The starting design is an antibody Fv that sits against molybdenum-pterin-binding protein 2, gripping it mainly through the heavy chain.

Target sequence: MSISARNQLKGKVVGLKKGVVTAEVVLEIAGGNKITSIISLDSVEELGVKEGAELTAVVKSTDVMILA

Starting design: VH: QVQLKQSDAELVKPGASVKISCKASGYTLTPRYIHWVKQKPEQGLDWIGYISISYGDTKYNEKFKDKVTLTADKSSSTASMHLNSLTSEDSAVYFCKRLTLHSSYWGQGTTLTVSS VL: DILMTQSHKFMSTSVGDRVSITCKASQDVSNYLAWYQQKPGRSPKVLIYSASSRHTGVPDRFTGSGSGTDFTLTISNVQSEDLTDYFCQQLTGNYGTFGVGTKLELK

Predicted structure:
Amino acid sequence: MSISARNQLKGKVVGLKKGVVTAEVVLEIAGGNKITSIISLDSVEELGVKEGAELTAVVKSTDVMILA
Amino acid sequence: QVQLKQSDAELVKPGASVKISCKASGYTLTPRYIHWVKQKPEQGLDWIGYISISYGDTKYNEKFKDKVTLTADKSSSTASMHLNSLTSEDSAVYFCKRLTLHSSYWGQGTTLTVSS
Amino acid sequence: DILMTQSHKFMSTSVGDRVSITCKASQDVSNYLAWYQQKPGRSPKVLIYSASSRHTGVPDRFTGSGSGTDFTLTISNVQSEDLTDYFCQQLTGNYGTFGVGTKLELK
């Protein structure tokens, strides 16, 4: 079963804060906007997450809220 | 399945240094972070820090920063904890562990006794 | 640092009983909490991760509950092999701090 990958936001890692078992990753995306992801420490190494890395944020449509 | 095998118990004199090793097996590409924990009798457990076996990245509990140095050897899948300037307060059982959000596998422990 | 408090160092129970062991965090740790069992002379064994998820092979009489700051490990139908030490560890923040443990003893 696949889920929608409609929201794919290319960005550059501008922040990485490693905790005990997770890391907070901040991507700068288009327009100078930033998006934050919390992933496992293992994923940091698996995905090559480091400052300056070019990565894509993937967000499920069901997790996007709209503010008017 | 991850298995962690630690080096044997140590009896050392105050002021000396010691190395405790932890070899990961059964999971050669995936145990990336090895955590270390100190257990003193009657005083519970203290988290010491971690090291990435693959890249050597470390994080230390500030409490142990001047006492402990963590190293790793990727080719042998071995993490090591170096304790310096030993005192009786360092006498404890030291565990390495593979810790994630969803699992925890512990080595068998290494008893360190610091005695004159 | 996040302080983990287990208010009872010792608890008495009988085989077949239901007992609840508590762990309280000084700050919100969400569900980033694990429970461990440790038998004398042995290394700890994980029972519960993510506050309520039972680790593989752990009997269903062990139940974790709670989130935020207040957490409970409940053992239903206590068995003689359950009369040992239990402690929690929070996994948020900069350090993974532990509770001091609760020893479950025969009444």

Numbering runs sequentially along each chain, without an antibody numbering scheme. Heavy-chain His35, Trp47, Tyr50, Leu99 and Leu101 gather around the target's Val20 and Val21, in an exposed loop. On a neighbouring target helix, Leu41 meets heavy-chain Tyr33 and Tyr50, while Glu45 and Asp42 pair with heavy-chain Arg32 and Arg98, respectively. Heavy-chain Asp57 pairs with the target's Lys18.

All structures and binding effects here are computed, not measured. Each variant is compared with the template, the best design up to that point.

## Variant 1

Q: What does heavy-chain Tyr33Arg do in CDR-H1?

A: It is predicted to diminish binding greatly. Tyr33 lies against the target's Leu41 and hydrogen-bonds to its Glu45, whereas the variant finds no reliable pose. Arginine might seem a good partner for glutamate, but it probably replaces the ring poorly beside the leucine.

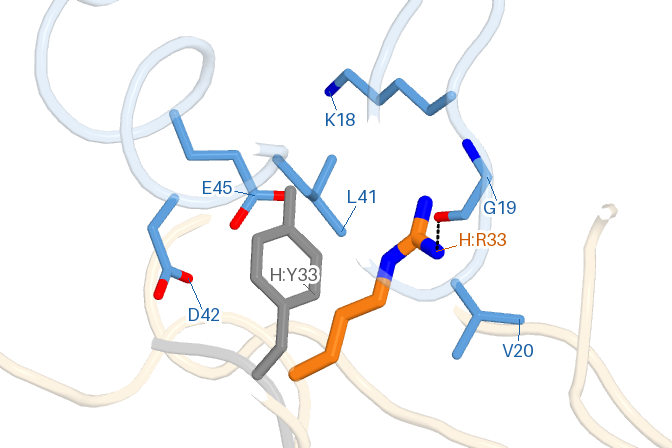
Heavy-chain Tyr33Arg near target Lys18, Leu41 and Glu45, with the old side chain gray, the new one orange and target residues blue. In every panel, a dashed line is a polar contact in that particular model; some don't hold up in repeat predictions, and the text doesn't count them.

## Variant 2

Q: How does heavy-chain Arg32Lys/Leu101Thr fare with light-chain Tyr95Thr/Gly96Ser?

A: Predicted binding is essentially unchanged, so the template stays. Heavy-chain Lys32 loses the salt bridge to target Glu45, and Thr101 keeps target Val21 but leaves Thr22. Meanwhile, light-chain Ser96 settles against target Val20, and heavy-chain Tyr33 gains a hydrogen bond to target Lys18. Gains and losses may cancel.

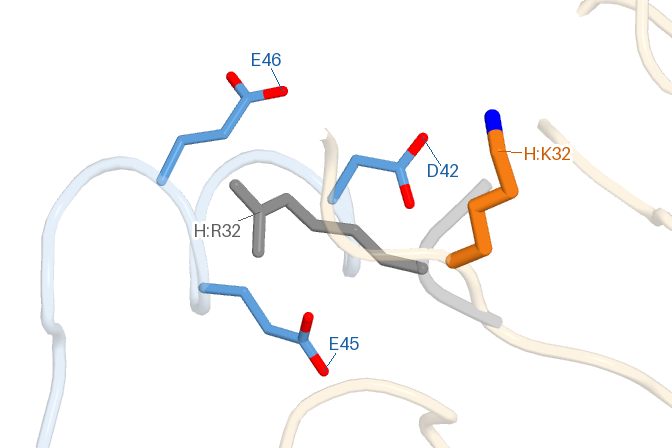
Heavy-chain Arg32Lys beside target Asp42, Glu45 and Glu46.

## Variant 3

Q: What about light-chain Gly96Ser alone, in CDR-L3?

A: This replacement is predicted to boost binding, and it enters the template. Glycine only grazes the target's Val20, while serine rests against it. The small side chain plausibly fills spare room beside the valine.

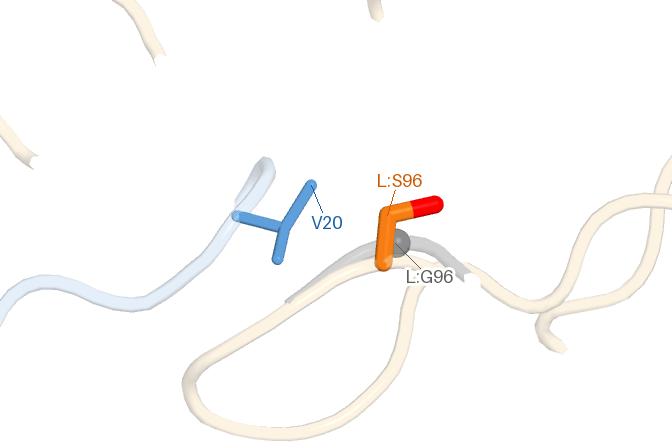
Light-chain Gly96Ser beside target Val20.

## Variant 4

Q: What follows from heavy-chain Tyr33Phe/Thr58Ala/Leu99Gln/Leu101Ile?

A: A boost in binding is predicted, and all four replacements are carried forward. Phe33 gives up hydrogen bonds to target Lys18 and Glu45 but stays against Leu41 and Glu45, suggesting that the ring matters more than the hydroxyl. Ile101 covers target Val21 and Thr22 and adds Ser40. Gln99 draws back from target Val21, and position 58 has no lasting contact either way.

Light-chain Tyr32 and Leu91 also come to rest on target Thr22 and Val21, respectively. No single replacement can take the credit.

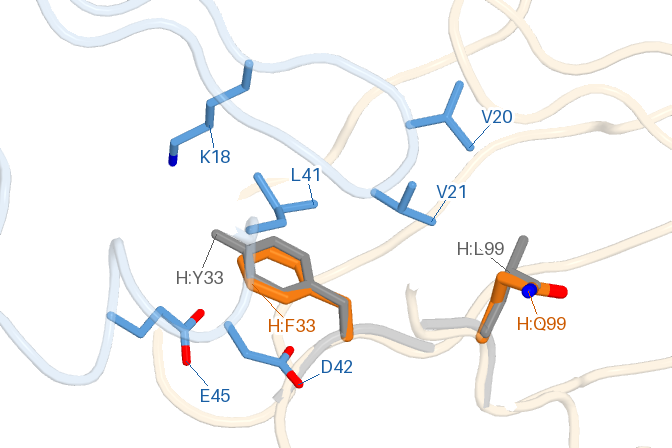
Heavy-chain Tyr33Phe/Leu99Gln near target Lys18, Val21, Leu41 and Glu45.

## Variant 5

Q: What happens when heavy-chain Phe33Met/His35Phe joins light-chain Tyr32Trp/Gly93Tyr?

A: Binding is predicted to diminish sharply, and no dependable pose emerges. In the template, heavy-chain His35 and light-chain Gly93 border target Val20, and light-chain Tyr32 lies on target Thr22. Enlarging all three may crowd this area, while heavy-chain Met33 removes a ring from target Leu41. These effects cannot be separated.

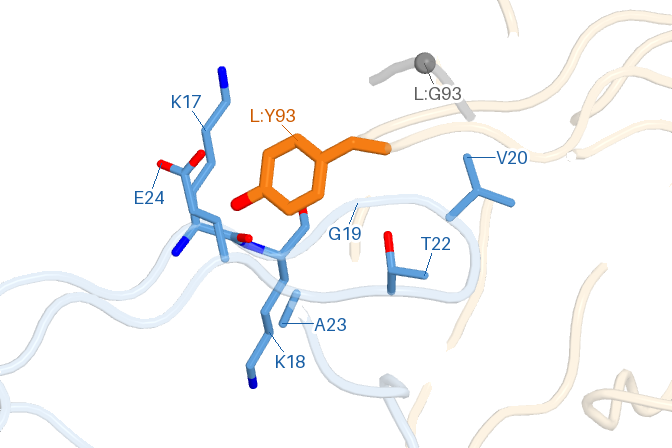
Light-chain Gly93Tyr, laid onto the template's pose, near target Gly19, Val20 and Thr22.

## Variant 6

Q: How does light-chain Leu91Arg affect the complex?

A: The prediction is for greatly diminished binding. Leu91, in CDR-L3, makes a hydrophobic contact with the target's Val21, and with arginine the complex cannot be placed confidently. A long, charged side chain probably fits badly against valines, which offer no compensating charge.

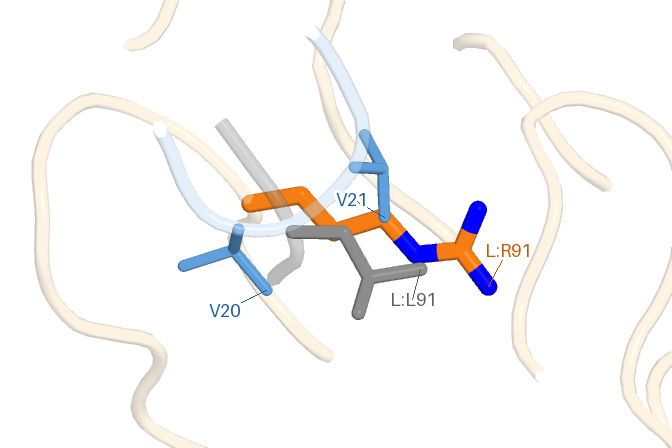
Light-chain Leu91Arg beside target Val20 and Val21.

## Variant 7

Q: What is the effect of heavy-chain Arg32Ile?

A: It is predicted to diminish binding severely. In the current template, Arg32 lies against target Asp42 and forms salt bridges with Glu45 and Glu46. Isoleucine keeps no lasting contact. Heavy-chain Pro31 moves against these acids but cannot balance their charge, and heavy-chain Arg98 loses its bridge to target Asp42. The acidic helix appears to need a positive partner here.

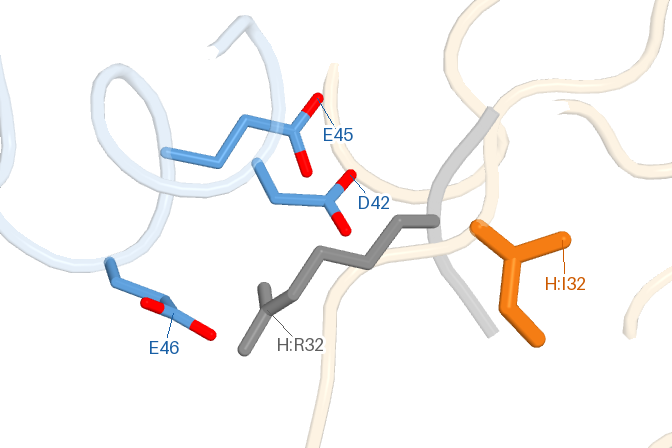
Heavy-chain Arg32Ile facing target Asp42, Glu45 and Glu46.

## Variant 8

Q: How does heavy-chain Tyr50Arg/Ser54Tyr/Ile101Val fare with light-chain Tyr32Arg?

A: Predicted binding diminishes steeply, with no trustworthy pose. In the template, heavy-chain Tyr50 spans target Val20 and Leu41 and hydrogen-bonds to the Gly19 backbone, so a charge there is a plausible cause. However, the variant also removes the light-chain ring on target Thr22, shortens heavy-chain Ile101 and adds bulk near target Glu45.

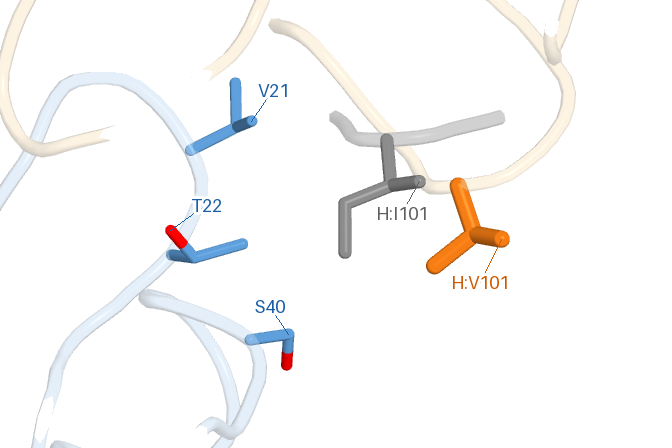
Heavy-chain Ile101Val, laid onto the template's pose, near target Val21, Thr22 and Ser40.

## Variant 9

Q: What comes of heavy-chain Arg32Gly/Lys59Asn with light-chain Tyr95Asn/Ser96Thr?

A: Together they are predicted to diminish binding. Heavy-chain Gly32 cannot form salt bridges, and Asn59 loses the hydrogen bond to the target's Lys18 backbone. Heavy-chain Tyr50 also slips off target Val20. The light-chain replacements largely preserve their contacts with that valine, so the heavy-chain losses are the likelier cause.

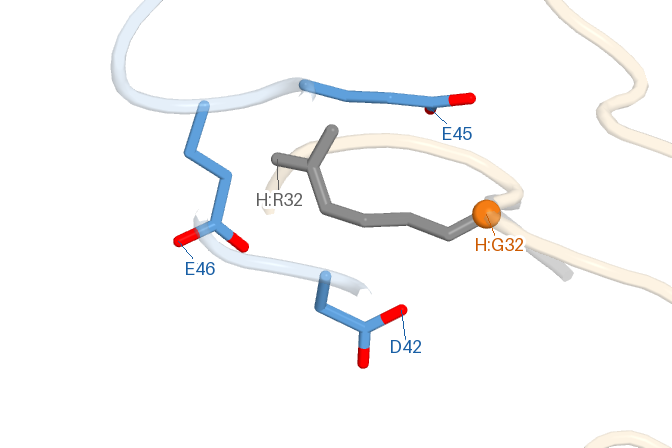
Heavy-chain Arg32Gly facing target Asp42, Glu45 and Glu46.

## Variant 10

Q: What does heavy-chain Phe33Tyr/Ile101Thr do alongside light-chain Tyr32Glu/Tyr95Thr?

A: Diminished binding is predicted. Heavy-chain Tyr33 regains its hydrogen bond to target Lys18, but Thr101 lets go of target Thr22 and Ser40. Light-chain Glu32 only brushes target Thr22, and position 95 remains marginal. The lost packing around that threonine may outweigh the added bond.

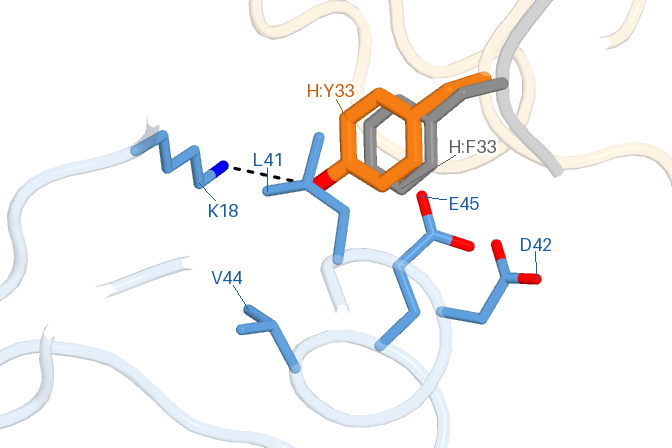
Heavy-chain Phe33Tyr near target Lys18, Leu41 and Glu45.

## Variant 11

Q: What results from heavy-chain Arg32His/His35Phe/Tyr50Ile with light-chain Gly93Tyr?

A: This set is predicted to diminish binding drastically, and its pose is unresolved. Heavy-chain His32 is shorter than arginine and mostly uncharged, a poor match for the target's acids. Heavy-chain Ile50 lacks the hydroxyl that reaches target Gly19. The His35Phe and Gly93Tyr pair recurs from variant 5, again suggesting crowding near target Val20, though neither is tested alone.

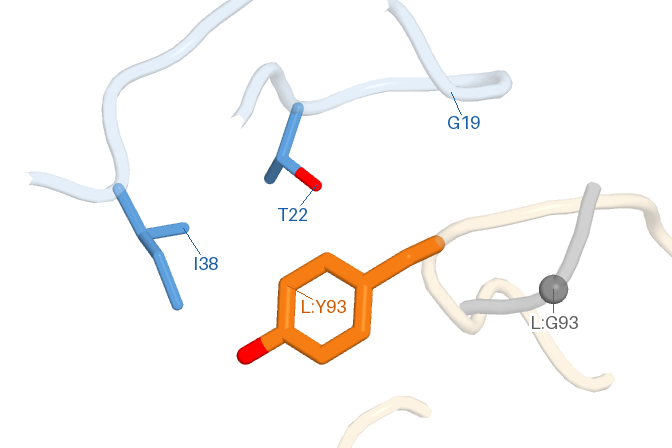
Light-chain Gly93Tyr with target Gly19, Thr22 and Ile38.

## Variant 12

Q: What happens with heavy-chain Tyr50Phe, in CDR-H2?

A: Removing this hydroxyl is predicted to diminish binding. Phenylalanine keeps target Leu41 but loses both the hydrogen bond to the Gly19 backbone and the contact with Val20. The hydroxyl probably anchors the ring against the target loop.

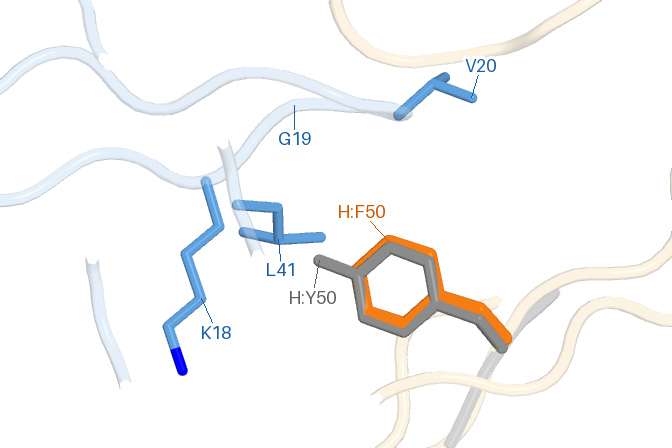
Heavy-chain Tyr50Phe near target Gly19, Val20 and Leu41.

## Variant 13

Q: How does heavy-chain Arg32Lys/Phe33Tyr/Ile101Thr fare with light-chain Ser30Glu?

A: Binding diminishes in the prediction. Heavy-chain Lys32 bridges to target Glu46 but not Glu45, perhaps because its amine spans less than arginine's broad guanidinium group. Heavy-chain Tyr33 again bonds to target Lys18, and Thr101 again retains only target Val21. Light-chain position 30 has no stable contact before or after.

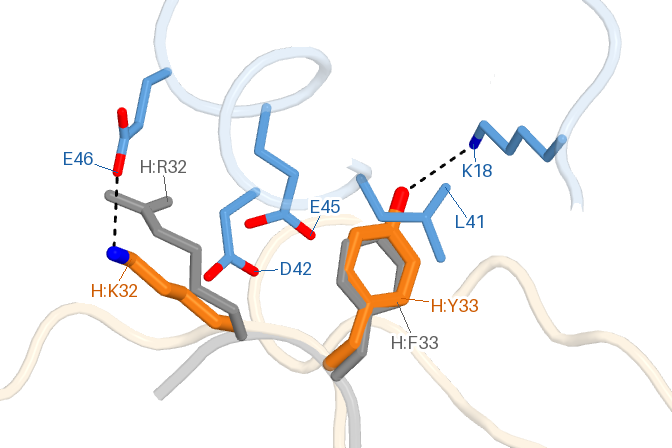
Heavy-chain Arg32Lys/Phe33Tyr near target Lys18, Leu41, Glu45 and Glu46.

## Variant 14

Q: What does light-chain Leu91Tyr do?

A: It is predicted to diminish binding, though less than arginine does there. Both leucine and tyrosine lie against the target's Val21, so the contacts do not explain the difference. A compact aliphatic side chain may simply fit better.

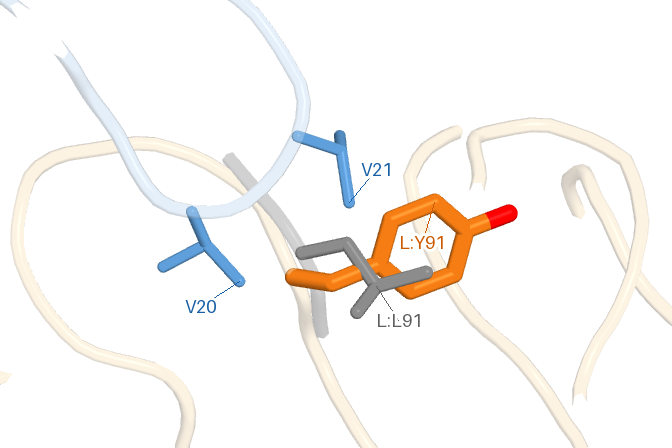
Light-chain Leu91Tyr beside target Val20 and Val21.

## Variant 15

Q: What is the effect of heavy-chain Arg98Asn, in CDR-H3?

A: Predicted binding is diminished. Arg98 forms a salt bridge with the target's Asp42, while asparagine makes no lasting contact. It apparently lacks the reach and charge this pairing needs.

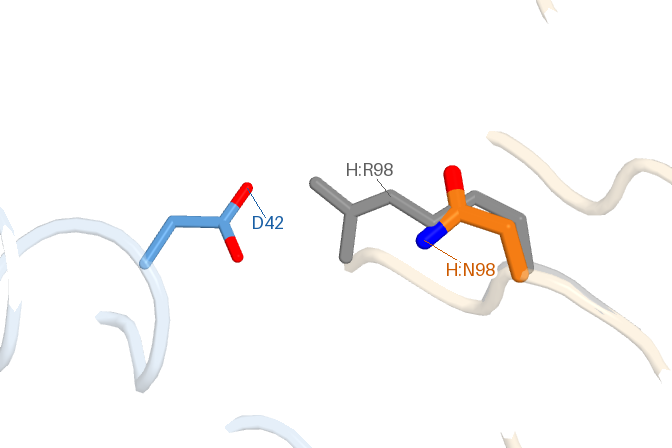
Heavy-chain Arg98Asn with target Asp42.

## Variant 16

Q: What follows from heavy-chain Tyr55Ile with light-chain Tyr32Gly/Leu91Pro/Asn94Asp?

A: These are predicted to diminish binding greatly, leaving no credible pose. The variant removes the rings lying on target Glu45 and Thr22, along with the leucine on target Val21. Proline may also distort CDR-L3. Light-chain Asp94 adds a negative charge near target Lys17 and Lys18, but any benefit is invisible in this combination.

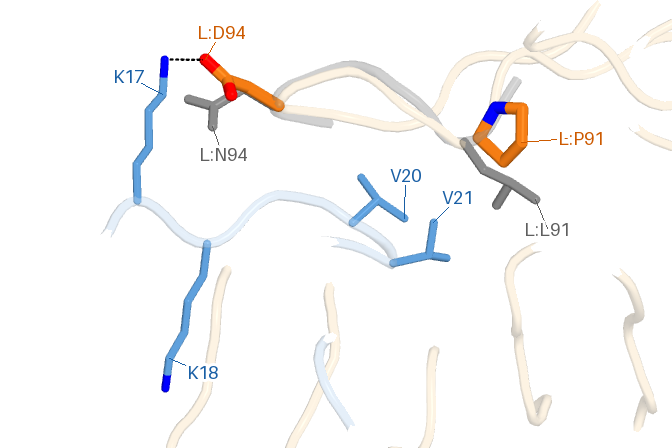
Light-chain Asn94Asp/Leu91Pro near target Lys17, Lys18, Val20 and Val21.

## The resulting design

The best design overall is variant 4, carrying heavy-chain Tyr33Phe/Thr58Ala/Leu99Gln/Leu101Ile and light-chain Gly96Ser. It is predicted to bind far better than the starting design, with moderate confidence in the modelled interface.

Final design: VH: QVQLKQSDAELVKPGASVKISCKASGYTLTPRFIHWVKQKPEQGLDWIGYISISYGDAKYNEKFKDKVTLTADKSSSTASMHLNSLTSEDSAVYFCKRQTIHSSYWGQGTTLTVSS VL: DILMTQSHKFMSTSVGDRVSITCKASQDVSNYLAWYQQKPGRSPKVLIYSASSRHTGVPDRFTGSGSGTDFTLTISNVQSEDLTDYFCQQLTGNYSTFGVGTKLELK

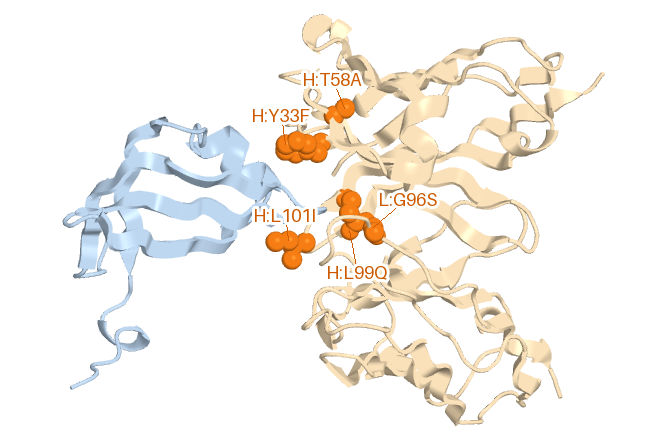
The final complex, with the target pale blue, the binder pale orange and side chains that differ from the start as orange spheres.

## What this target wants

Against the target's acidic helix, the predictions favor long, positive side chains: heavy-chain Arg32 for Glu45 and Glu46, and heavy-chain Arg98 for Asp42. Beside target Leu41 they favor rings, with phenylalanine at heavy-chain 33 and tyrosine at heavy-chain 50, whose hydroxyl reaches the target's Gly19 backbone. Heavy-chain Asp57 and Lys59 hold the target's Lys18 side chain and backbone, respectively, though neither is tested alone.

Around target Val20, Val21 and Thr22, the predictions favor close, uncharged packing from light-chain Leu91 and Ser96. Heavy-chain Ile101 and light-chain Tyr32 also appear useful, on evidence from combined replacements.

They disfavor arginine at heavy-chain 33 or light-chain 91, tyrosine at light-chain 91, and removing either the helix-facing arginines or the heavy-chain Tyr50 hydroxyl. Less certainly, they argue against adding bulk at heavy-chain 35 and light-chain 93.